A minibinder for a BMC domain protein, edit by edit

The target is a BMC domain protein: MYKIIFYIMIDGGIMAENYNGMAVGIFELDSLAACFVALDAASKAANVKIQNVERNRLGAGACVKMRGSVSDVTAAMDAALKVAEPLTKIFSHTIIASPAHDTEPAMYMTAGK

The starting binder is: SVDFSSGHMQYLPRKAKEEGLRYIQARIKADGGKSKRVVGLYNELFDNIDSMTLEEFASLMQEFAQ

Structure prediction before any mutation:
């Protein structure tokens, strides 16, 4: 399924990029293939959205970012790491409960200095 | 980021499936081709590389890891 471009254009908003207030889960694996296996398991385990998959510049690895509630991201992370462990090395994993929420308003940032 | 899209098929680039082949091939090389199960998984991925969905690929790779 993909026709998101048509849907977004009709809707008048960019719904796929609004992650404000959502937790972020980030994991880095030594295999692009394992990253897709892991993100499939994560998506089935909880209501998270996969924000991106970025390959490492110098290696075979990749980094996956997923967004959702703290509880959803936690459950998704657990599922992802379980399927990744027998496939590849896990370089890192992290959950940030409120990554952008505390720093978001530009007026808030500039006015107070 | 622009790496993702809204569909299941768009979450699985061919490069990821090609890496899966290399990963299984390394295991075949390491054991001298003795595991018929692992060779079968390689052939299944190779034969279906253009049509395999994310869910099918994930299931195949998890079976490989067992």
């Amino acid at each position: 399924m993909y026709k998101i471009i048509f849907y977004i254009m009709i809707d008048g908003g960019i719904m796929a990029e609004n992650y404000n207030g959502m937790a972020v889960g980030i994991f880095e694996l030594d295999s692009l293939a394992a990253c897709f296996v892991a993100l499939d398991a994560a998506s089935k385990a909880a209501n998270v959205k996969i924000q991106n998959v970025e390959r490492n510049r110098l290696g075979a690895g990749a980094c996956v970012k997923m967004r959702g509630s703290v509880s959803d991201v936690t459950a998704a992370m657990d599922a992802a790491l379980k399927v990744a462990e027998p496939l590849t090395k896990i370089f890192s994993h992290t959950i940030i409960a409120s990554p952008a929420h505390d720093t978001e308003p530009a007026m808030y940032m500039t006015a107070g200095k | 980021s622009v790496d993702f899209s809204s569909g299941h098929m768009q979450y699985l680039p061919r490069k990821a499936k090609e890496e899966g082949l290399r990963y299984i091939q390394a295991r075949i090389k390491a054991d001298g081709g003795k595991s018929k199960r692992v060779v079968g998984l390689y052939n299944e991925l190779f034969d279906n590389i253009d049509s395999m969905t994310l869910e099918e690929f994930a299931s195949l790779m998890q079976e490989f890891a067992q």

Every structure and outcome here is a computed prediction, with nothing measured in a lab.

Mutant 1. The binder takes E to D at position 19, and comes out far behind the starting design in the prediction. E19, in the binder's first helix, lies against target S31, L32 and A33 and hydrogen bonds to the backbone of L32 and A33. With aspartate, the binder cannot be placed reliably on the target. The charge is the same but the side chain is a carbon shorter, so it probably cannot reach those backbone groups. The starting sequence remains the working design, the one on which the next edit is made.

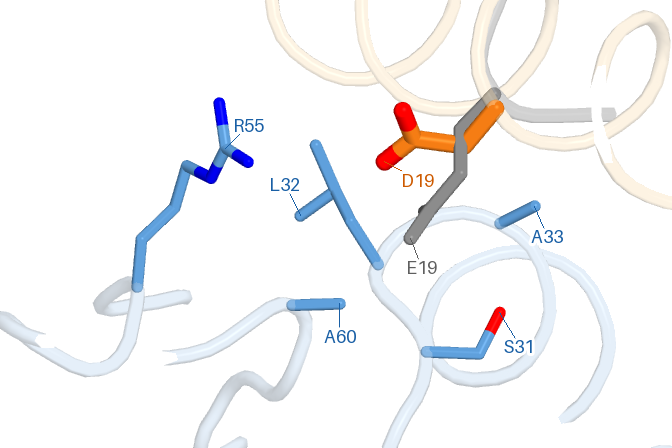
E to D at position 19, laid onto the earlier design's pose, with the old side chain in gray, the new one in orange and target S31, L32, A33, R55 and A60 in blue. Dashes in these pictures mark polar contacts in a single prediction; a bond that most other predictions lack is treated as absent in the text.

Mutant 2. Q to R at position 62, in the binder's third helix, comes out behind the working design. Glutamine rests against target V37 and V83, whereas arginine keeps only V83, and the binder shifts. A longer, charged side chain may be a poor match for these nonpolar valines. Q62 stays.

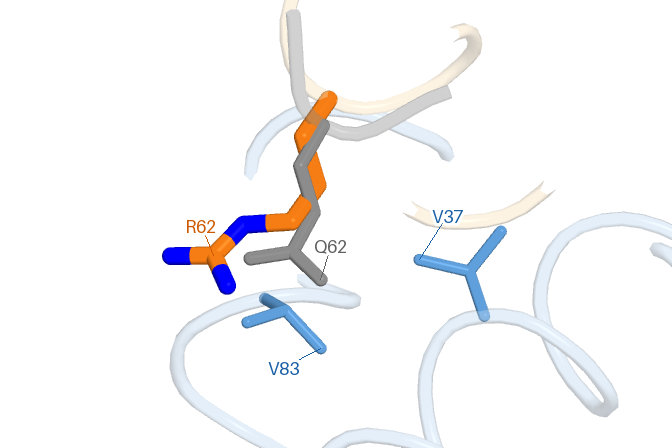
Q to R at position 62, with target V37 and V83.

Mutant 3. With K to E at position 15, in the first helix, the mutant comes out ahead in the prediction. Lysine only grazes target L32 and R55. In an adjusted pose, glutamate settles against L32 and forms a salt bridge with R55. The likely benefit is that a positive charge beside the arginine gives way to a complementary negative one. E15 joins the working design.

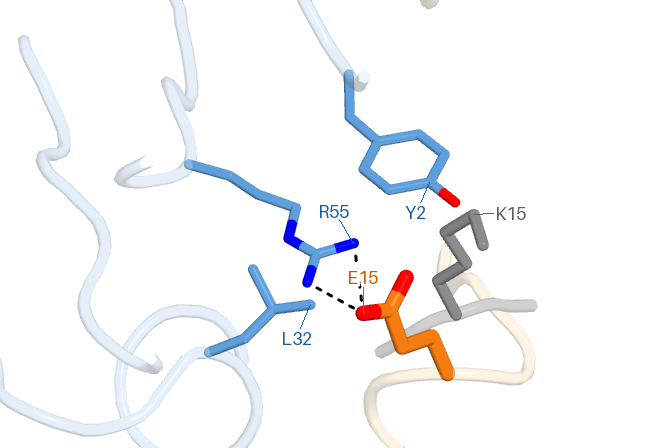
K to E at position 15, with target Y2, L32 and R55.

Mutant 4. G to M at position 20, in the first helix, lands far behind. Methionine, like glycine, makes only glancing contact with target A33, but the binder moves. Binder M9 gains target F36, binder M61 gains target L87, and binder E19 trades packing against target A33 for L32. Meanwhile, binder E55 and A58 lose their packing against target K44 and D40, respectively. The added bulk seems to unsettle the interface without finding a useful contact itself, and G20 is retained.

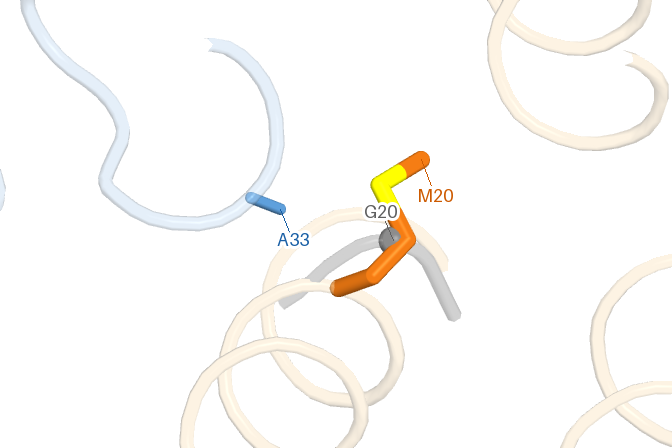
G to M at position 20, with target A33.

Mutant 5. E to S at position 55, in the third helix, comes out ahead. Glutamate lies against target K44 and forms a salt bridge with it, while serine makes a hydrogen bond to the same lysine. The pose changes, and binder Y23 regains the contact with target S31 that it has in the starting design. An exposed salt bridge can be worth little because water competes for both charges, but these contacts do not clearly explain the gain. S55 is carried forward.

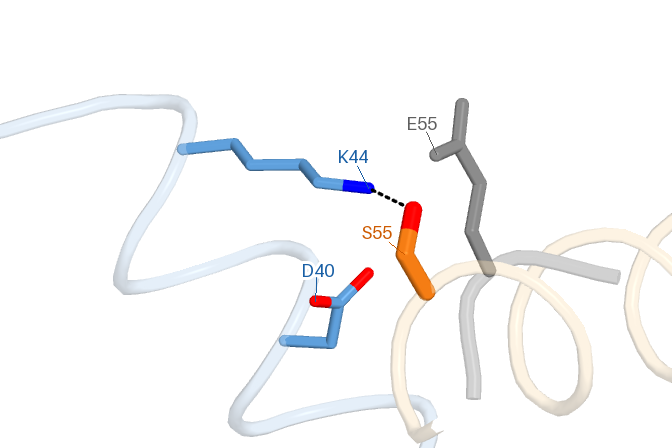
E to S at position 55, with target D40 and K44.

Mutant 6. The prediction puts H to F at position 8, in the first helix, about level with the working design. Histidine brushes target Y7, and phenylalanine instead leans on target I10 as the binder shifts. Pairing a ring with isoleucine is reasonable nonpolar chemistry, yet it brings no evident advantage here. H8 stays.

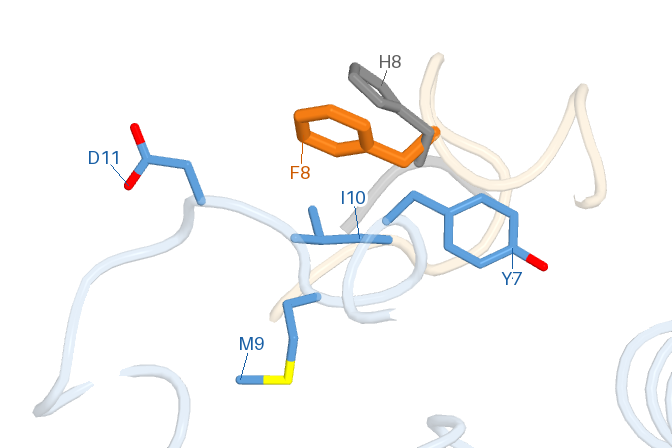
H to F at position 8, with target Y7, M9, I10 and D11.

Mutant 7. S to R at position 6, in the binder's opening loop, also comes out about level. Serine has only faint contact with target Y7 and I10. Arginine, in a shifted pose, has similarly faint contact with target M15. Neither side chain appears to contribute much to the interface, and the working design keeps S6.

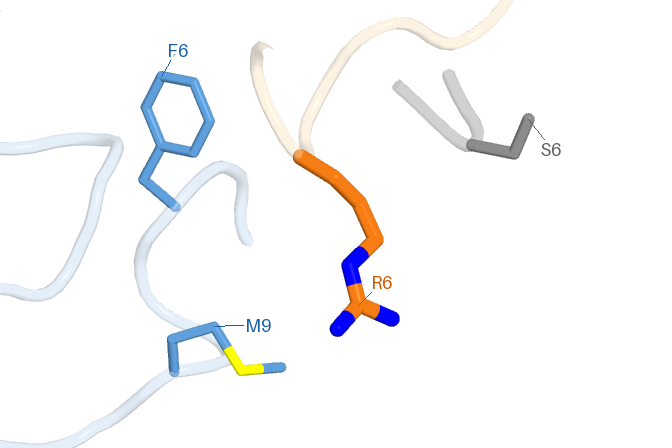
S to R at position 6, with the old binder laid onto the new pose and target F6 and M9 drawn.

Mutant 8. L to A at position 54, in the third helix, falls far behind in the prediction. Leucine sits against target F36 and D40. Alanine loses F36 and hardly reaches D40, and the binder changes position. Leucine's branched, nonpolar side chain probably covers part of the aromatic ring in a way that a methyl group cannot. L54 is kept.

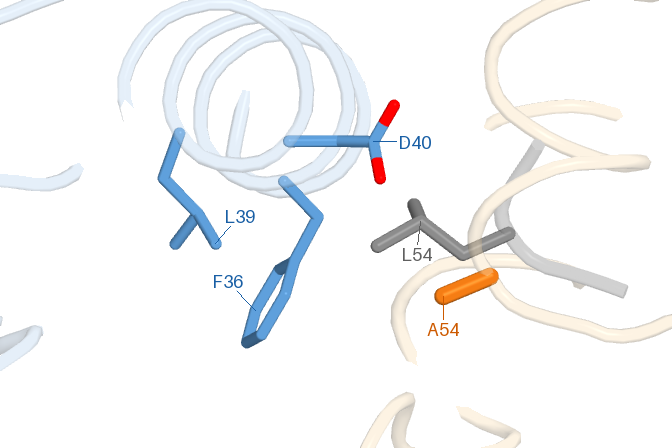
L to A at position 54, with target F36, L39 and D40.

Mutant 9. With A to W at position 65, near the end of the third helix, the mutant comes out behind. Alanine fits against target P86 and L87, while tryptophan keeps L87, leaves P86 and reaches target A33 and A34. In the altered pose, binder M9 meets target I50 and binder Y23 hydrogen bonds to target S31. However, binder E15, E19 and F57 lose their packing against target L32, S31 and V37, respectively. The large ring seems to win its contacts at the expense of more useful ones, so A65 remains.

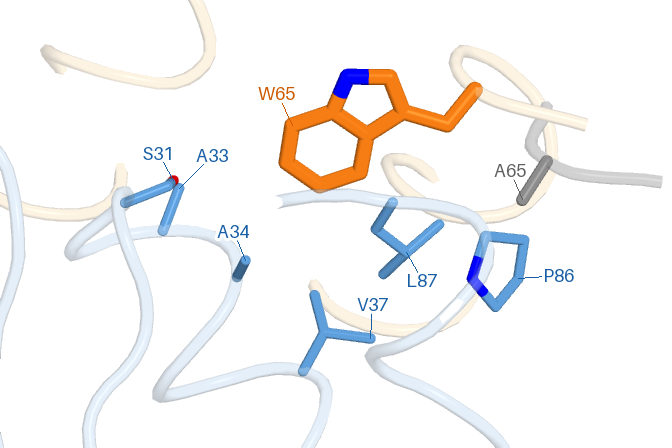
A to W at position 65, with target S31, A33, A34, V37, P86 and L87.

Mutant 10. A to F at position 16, in the first helix, comes out far behind. Alanine is tucked against target L32 and F36, and the phenylalanine mutant has no dependable pose from which to read contacts. Although the surroundings are nonpolar, the helix probably approaches the target too closely here to admit a ring. The edit is dropped.

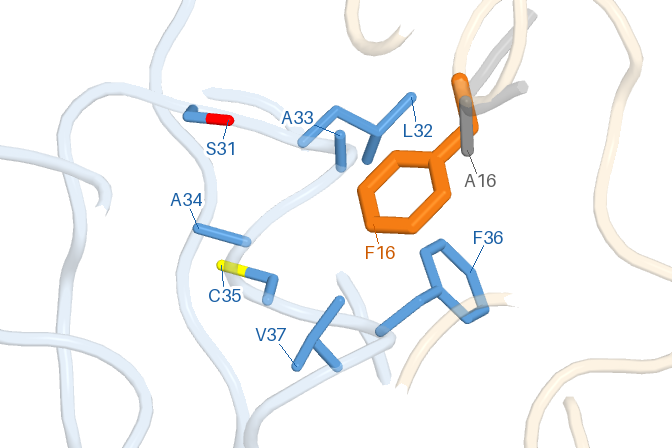
A to F at position 16, laid onto the earlier design's pose, with target residues S31 through V37.

Mutant 11. P to F at position 13, in the first helix, moves ahead in the prediction. Both residues contact target F36, but the binder resettles. Binder V2 now meets target L39, binder M9 meets target F36, and binder H8 hydrogen bonds to the backbone of target V53. Binder E15 gives up its packing against target L32. Phenylalanine may offer F36 a better aromatic partner, and removing proline may also let the helix form more regularly. This edit cannot separate the two effects. F13 enters the working design.

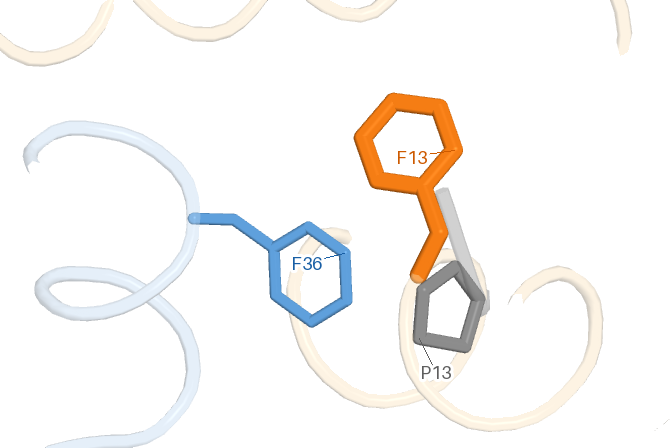
P to F at position 13, with target F36.

Mutant 12. E to W at position 15 leaves the mutant far behind. The glutamate forms a salt bridge with target R55, and with tryptophan the prediction finds no convincing placement for the binder. Lost charge pairing and the bulk of the indole ring are both possible causes, which this mutant alone cannot distinguish. E15 stays.

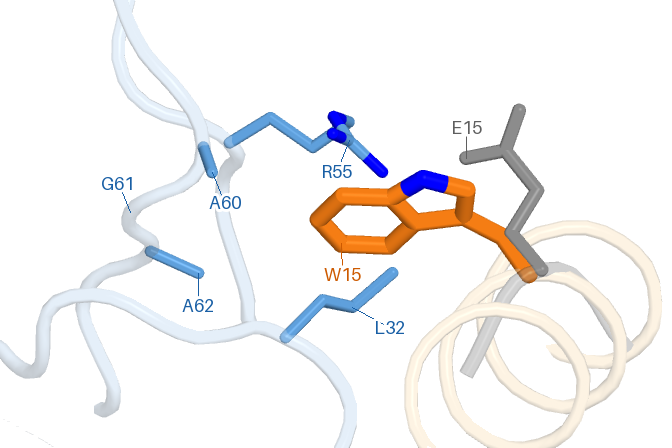
E to W at position 15, laid onto the earlier design's pose, with target L32, R55, A60, G61 and A62.

Mutant 13. E to Y at position 15 comes out about even with the working design. Tyrosine replaces the salt bridge with packing against target L32 and R55, plausible partners for a flat ring. A negative charge is therefore not essential here. Taken together, the edits at this position suggest that either charge pairing or a well-fitted ring suits R55, whereas lysine repels it and tryptophan is too bulky. With no gain from tyrosine, E15 is retained.

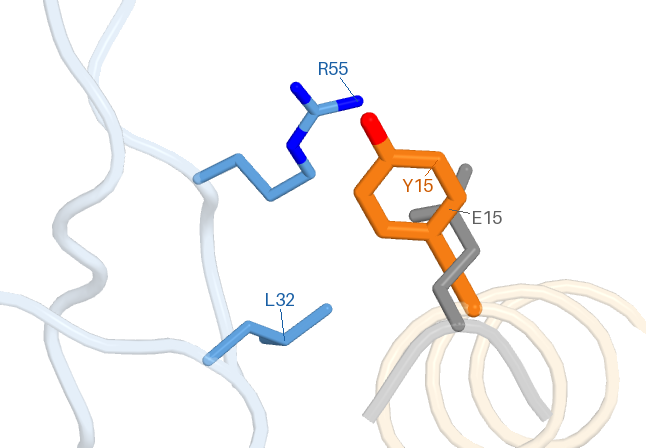
E to Y at position 15, with target L32 and R55.

Mutant 14. The prediction places A to V at position 16 behind the working design. Valine keeps alanine's contacts with target L32 and F36 and adds target A33, but binder H8 loses its hydrogen bond to the backbone of target V53. Valine is both larger than alanine and less suited to a helix. Its setback, alongside the much larger one for phenylalanine, points to a tight space. A16 remains.

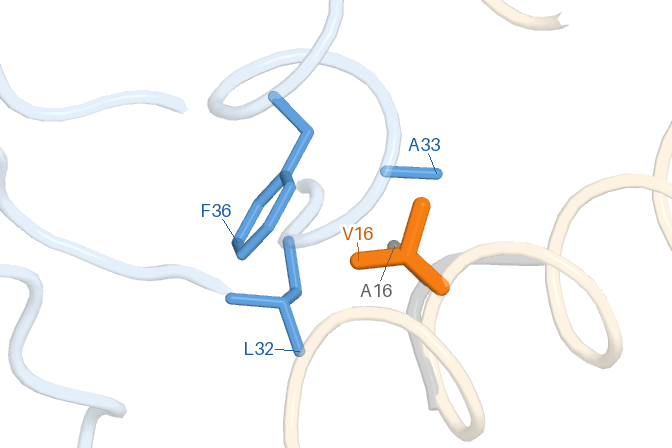
A to V at position 16, with target L32, A33 and F36.

Mutant 15. K to E at position 36, in the binder's second helix, comes out about level. Neither lysine nor glutamate makes a consistent contact with the target. The same charge reversal helps at position 15, probably because there it faces a charged partner. The binder keeps K36.

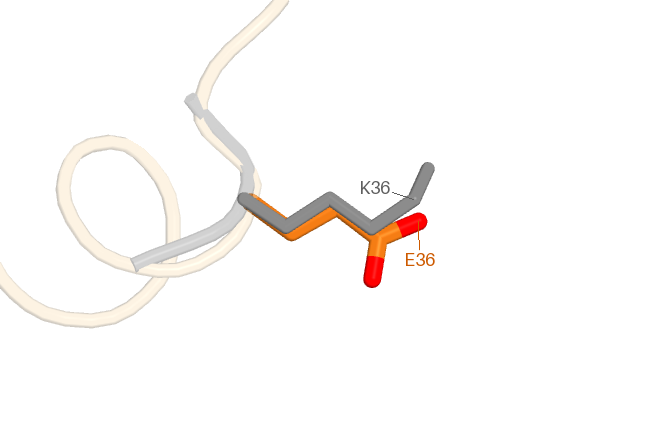
K to E at position 36, with the old binder laid onto the new pose and no target residue near enough to draw.

Mutant 16. With S to N at position 1, the prediction is essentially unchanged. Serine, at the tip of the opening loop, skims target S43, V48 and I50, while asparagine holds no lasting contact. Those light touches appear to be dispensable. S1 stays in the working design.

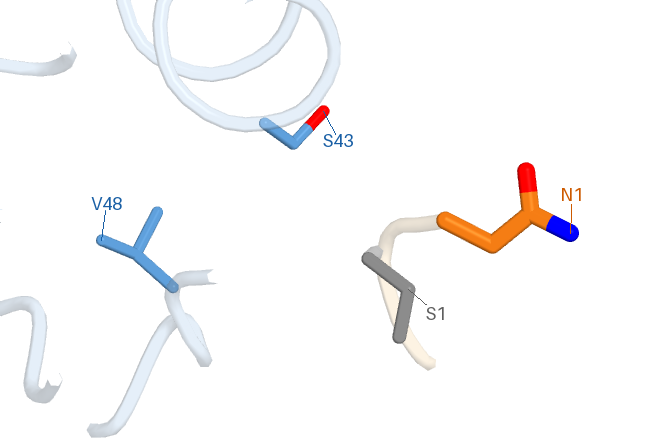
S to N at position 1, with target S43 and V48.

Mutant 17. S to E at position 55, which restores the starting residue, comes out about level. Serine's hydrogen bond to target K44 gives way to glutamate's packing and salt bridge with that lysine. Serine is ahead in mutant 5, but the binder has since acquired F13 and shifted, so the preference may depend on context or be less firm than it first looks. Either residue can partner K44, and S55 is kept.

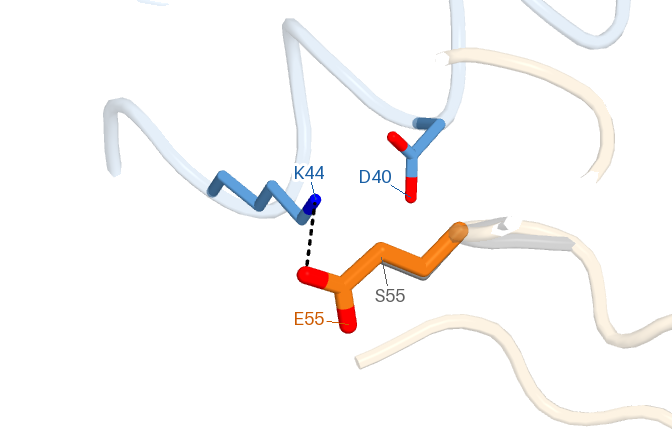
S to E at position 55, with target D40 and K44.

Mutant 18. V to Y at position 2, in the opening loop, runs about even with the working design. Valine rests on target L39, and tyrosine rests on target I50 instead. The loop seems able to exchange one nonpolar contact for another at little cost or benefit. V2 is retained.

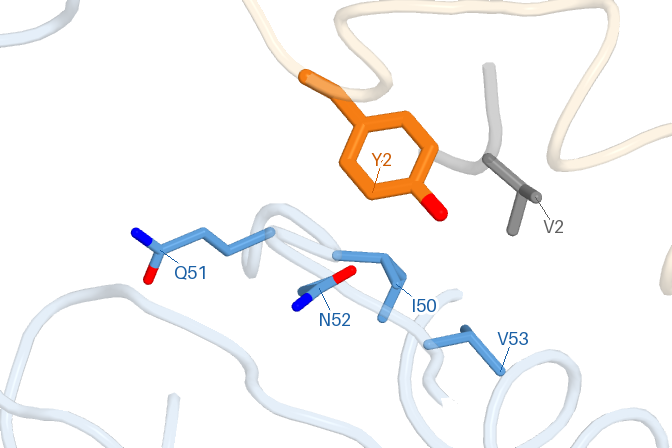
V to Y at position 2, with the old binder laid onto the new pose and target I50, Q51, N52 and V53 drawn.

The best design of the series is mutant 11, which combines P to F at position 13, K to E at position 15 and E to S at position 55. It comes out far ahead of the starting design in the prediction, and its interface is modelled with confidence.

Its sequence is: SVDFSSGHMQYLFREAKEEGLRYIQARIKADGGKSKRVVGLYNELFDNIDSMTLSEFASLMQEFAQ

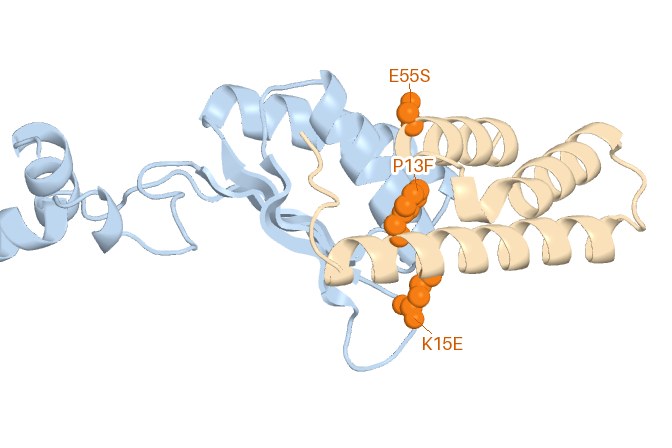
The whole final complex, with the target in pale blue, the binder in pale orange and the side chains that differ from the start as orange spheres.

The predictions favor a binder that covers the target's nonpolar helical surface at L32, A33, F36 and V37. Target F36 is the hub, surrounded by binder F4, M9, L12, F13, A16 and L54. Here phenylalanine is preferred to proline at position 13, and leucine is strongly preferred to alanine at position 54. Along the third helix, binder F57, A58, M61 and Q62 cover target V37, and binder A65 meets target P86 and L87. Of these, only positions 62 and 65 are edited, so the roles of the others rest on modelled contacts alone.

Around that surface, the predictions favor polar side chains with suitable reach. Binder position 19 calls for glutamate, which extends to the backbone of target L32 and A33. Position 15 accepts glutamate or tyrosine beside target R55, and position 55 accepts serine or glutamate beside target K44. The edits tried at binder positions 1, 2, 6, 8 and 36 make little difference.

Where the binder seems short of room, the predictions favor small residues: alanine at positions 16 and 65 and glycine at position 20. They argue against adding bulk at those sites, shortening binder E19 or L54, placing lysine or tryptophan at position 15, and placing arginine at position 62.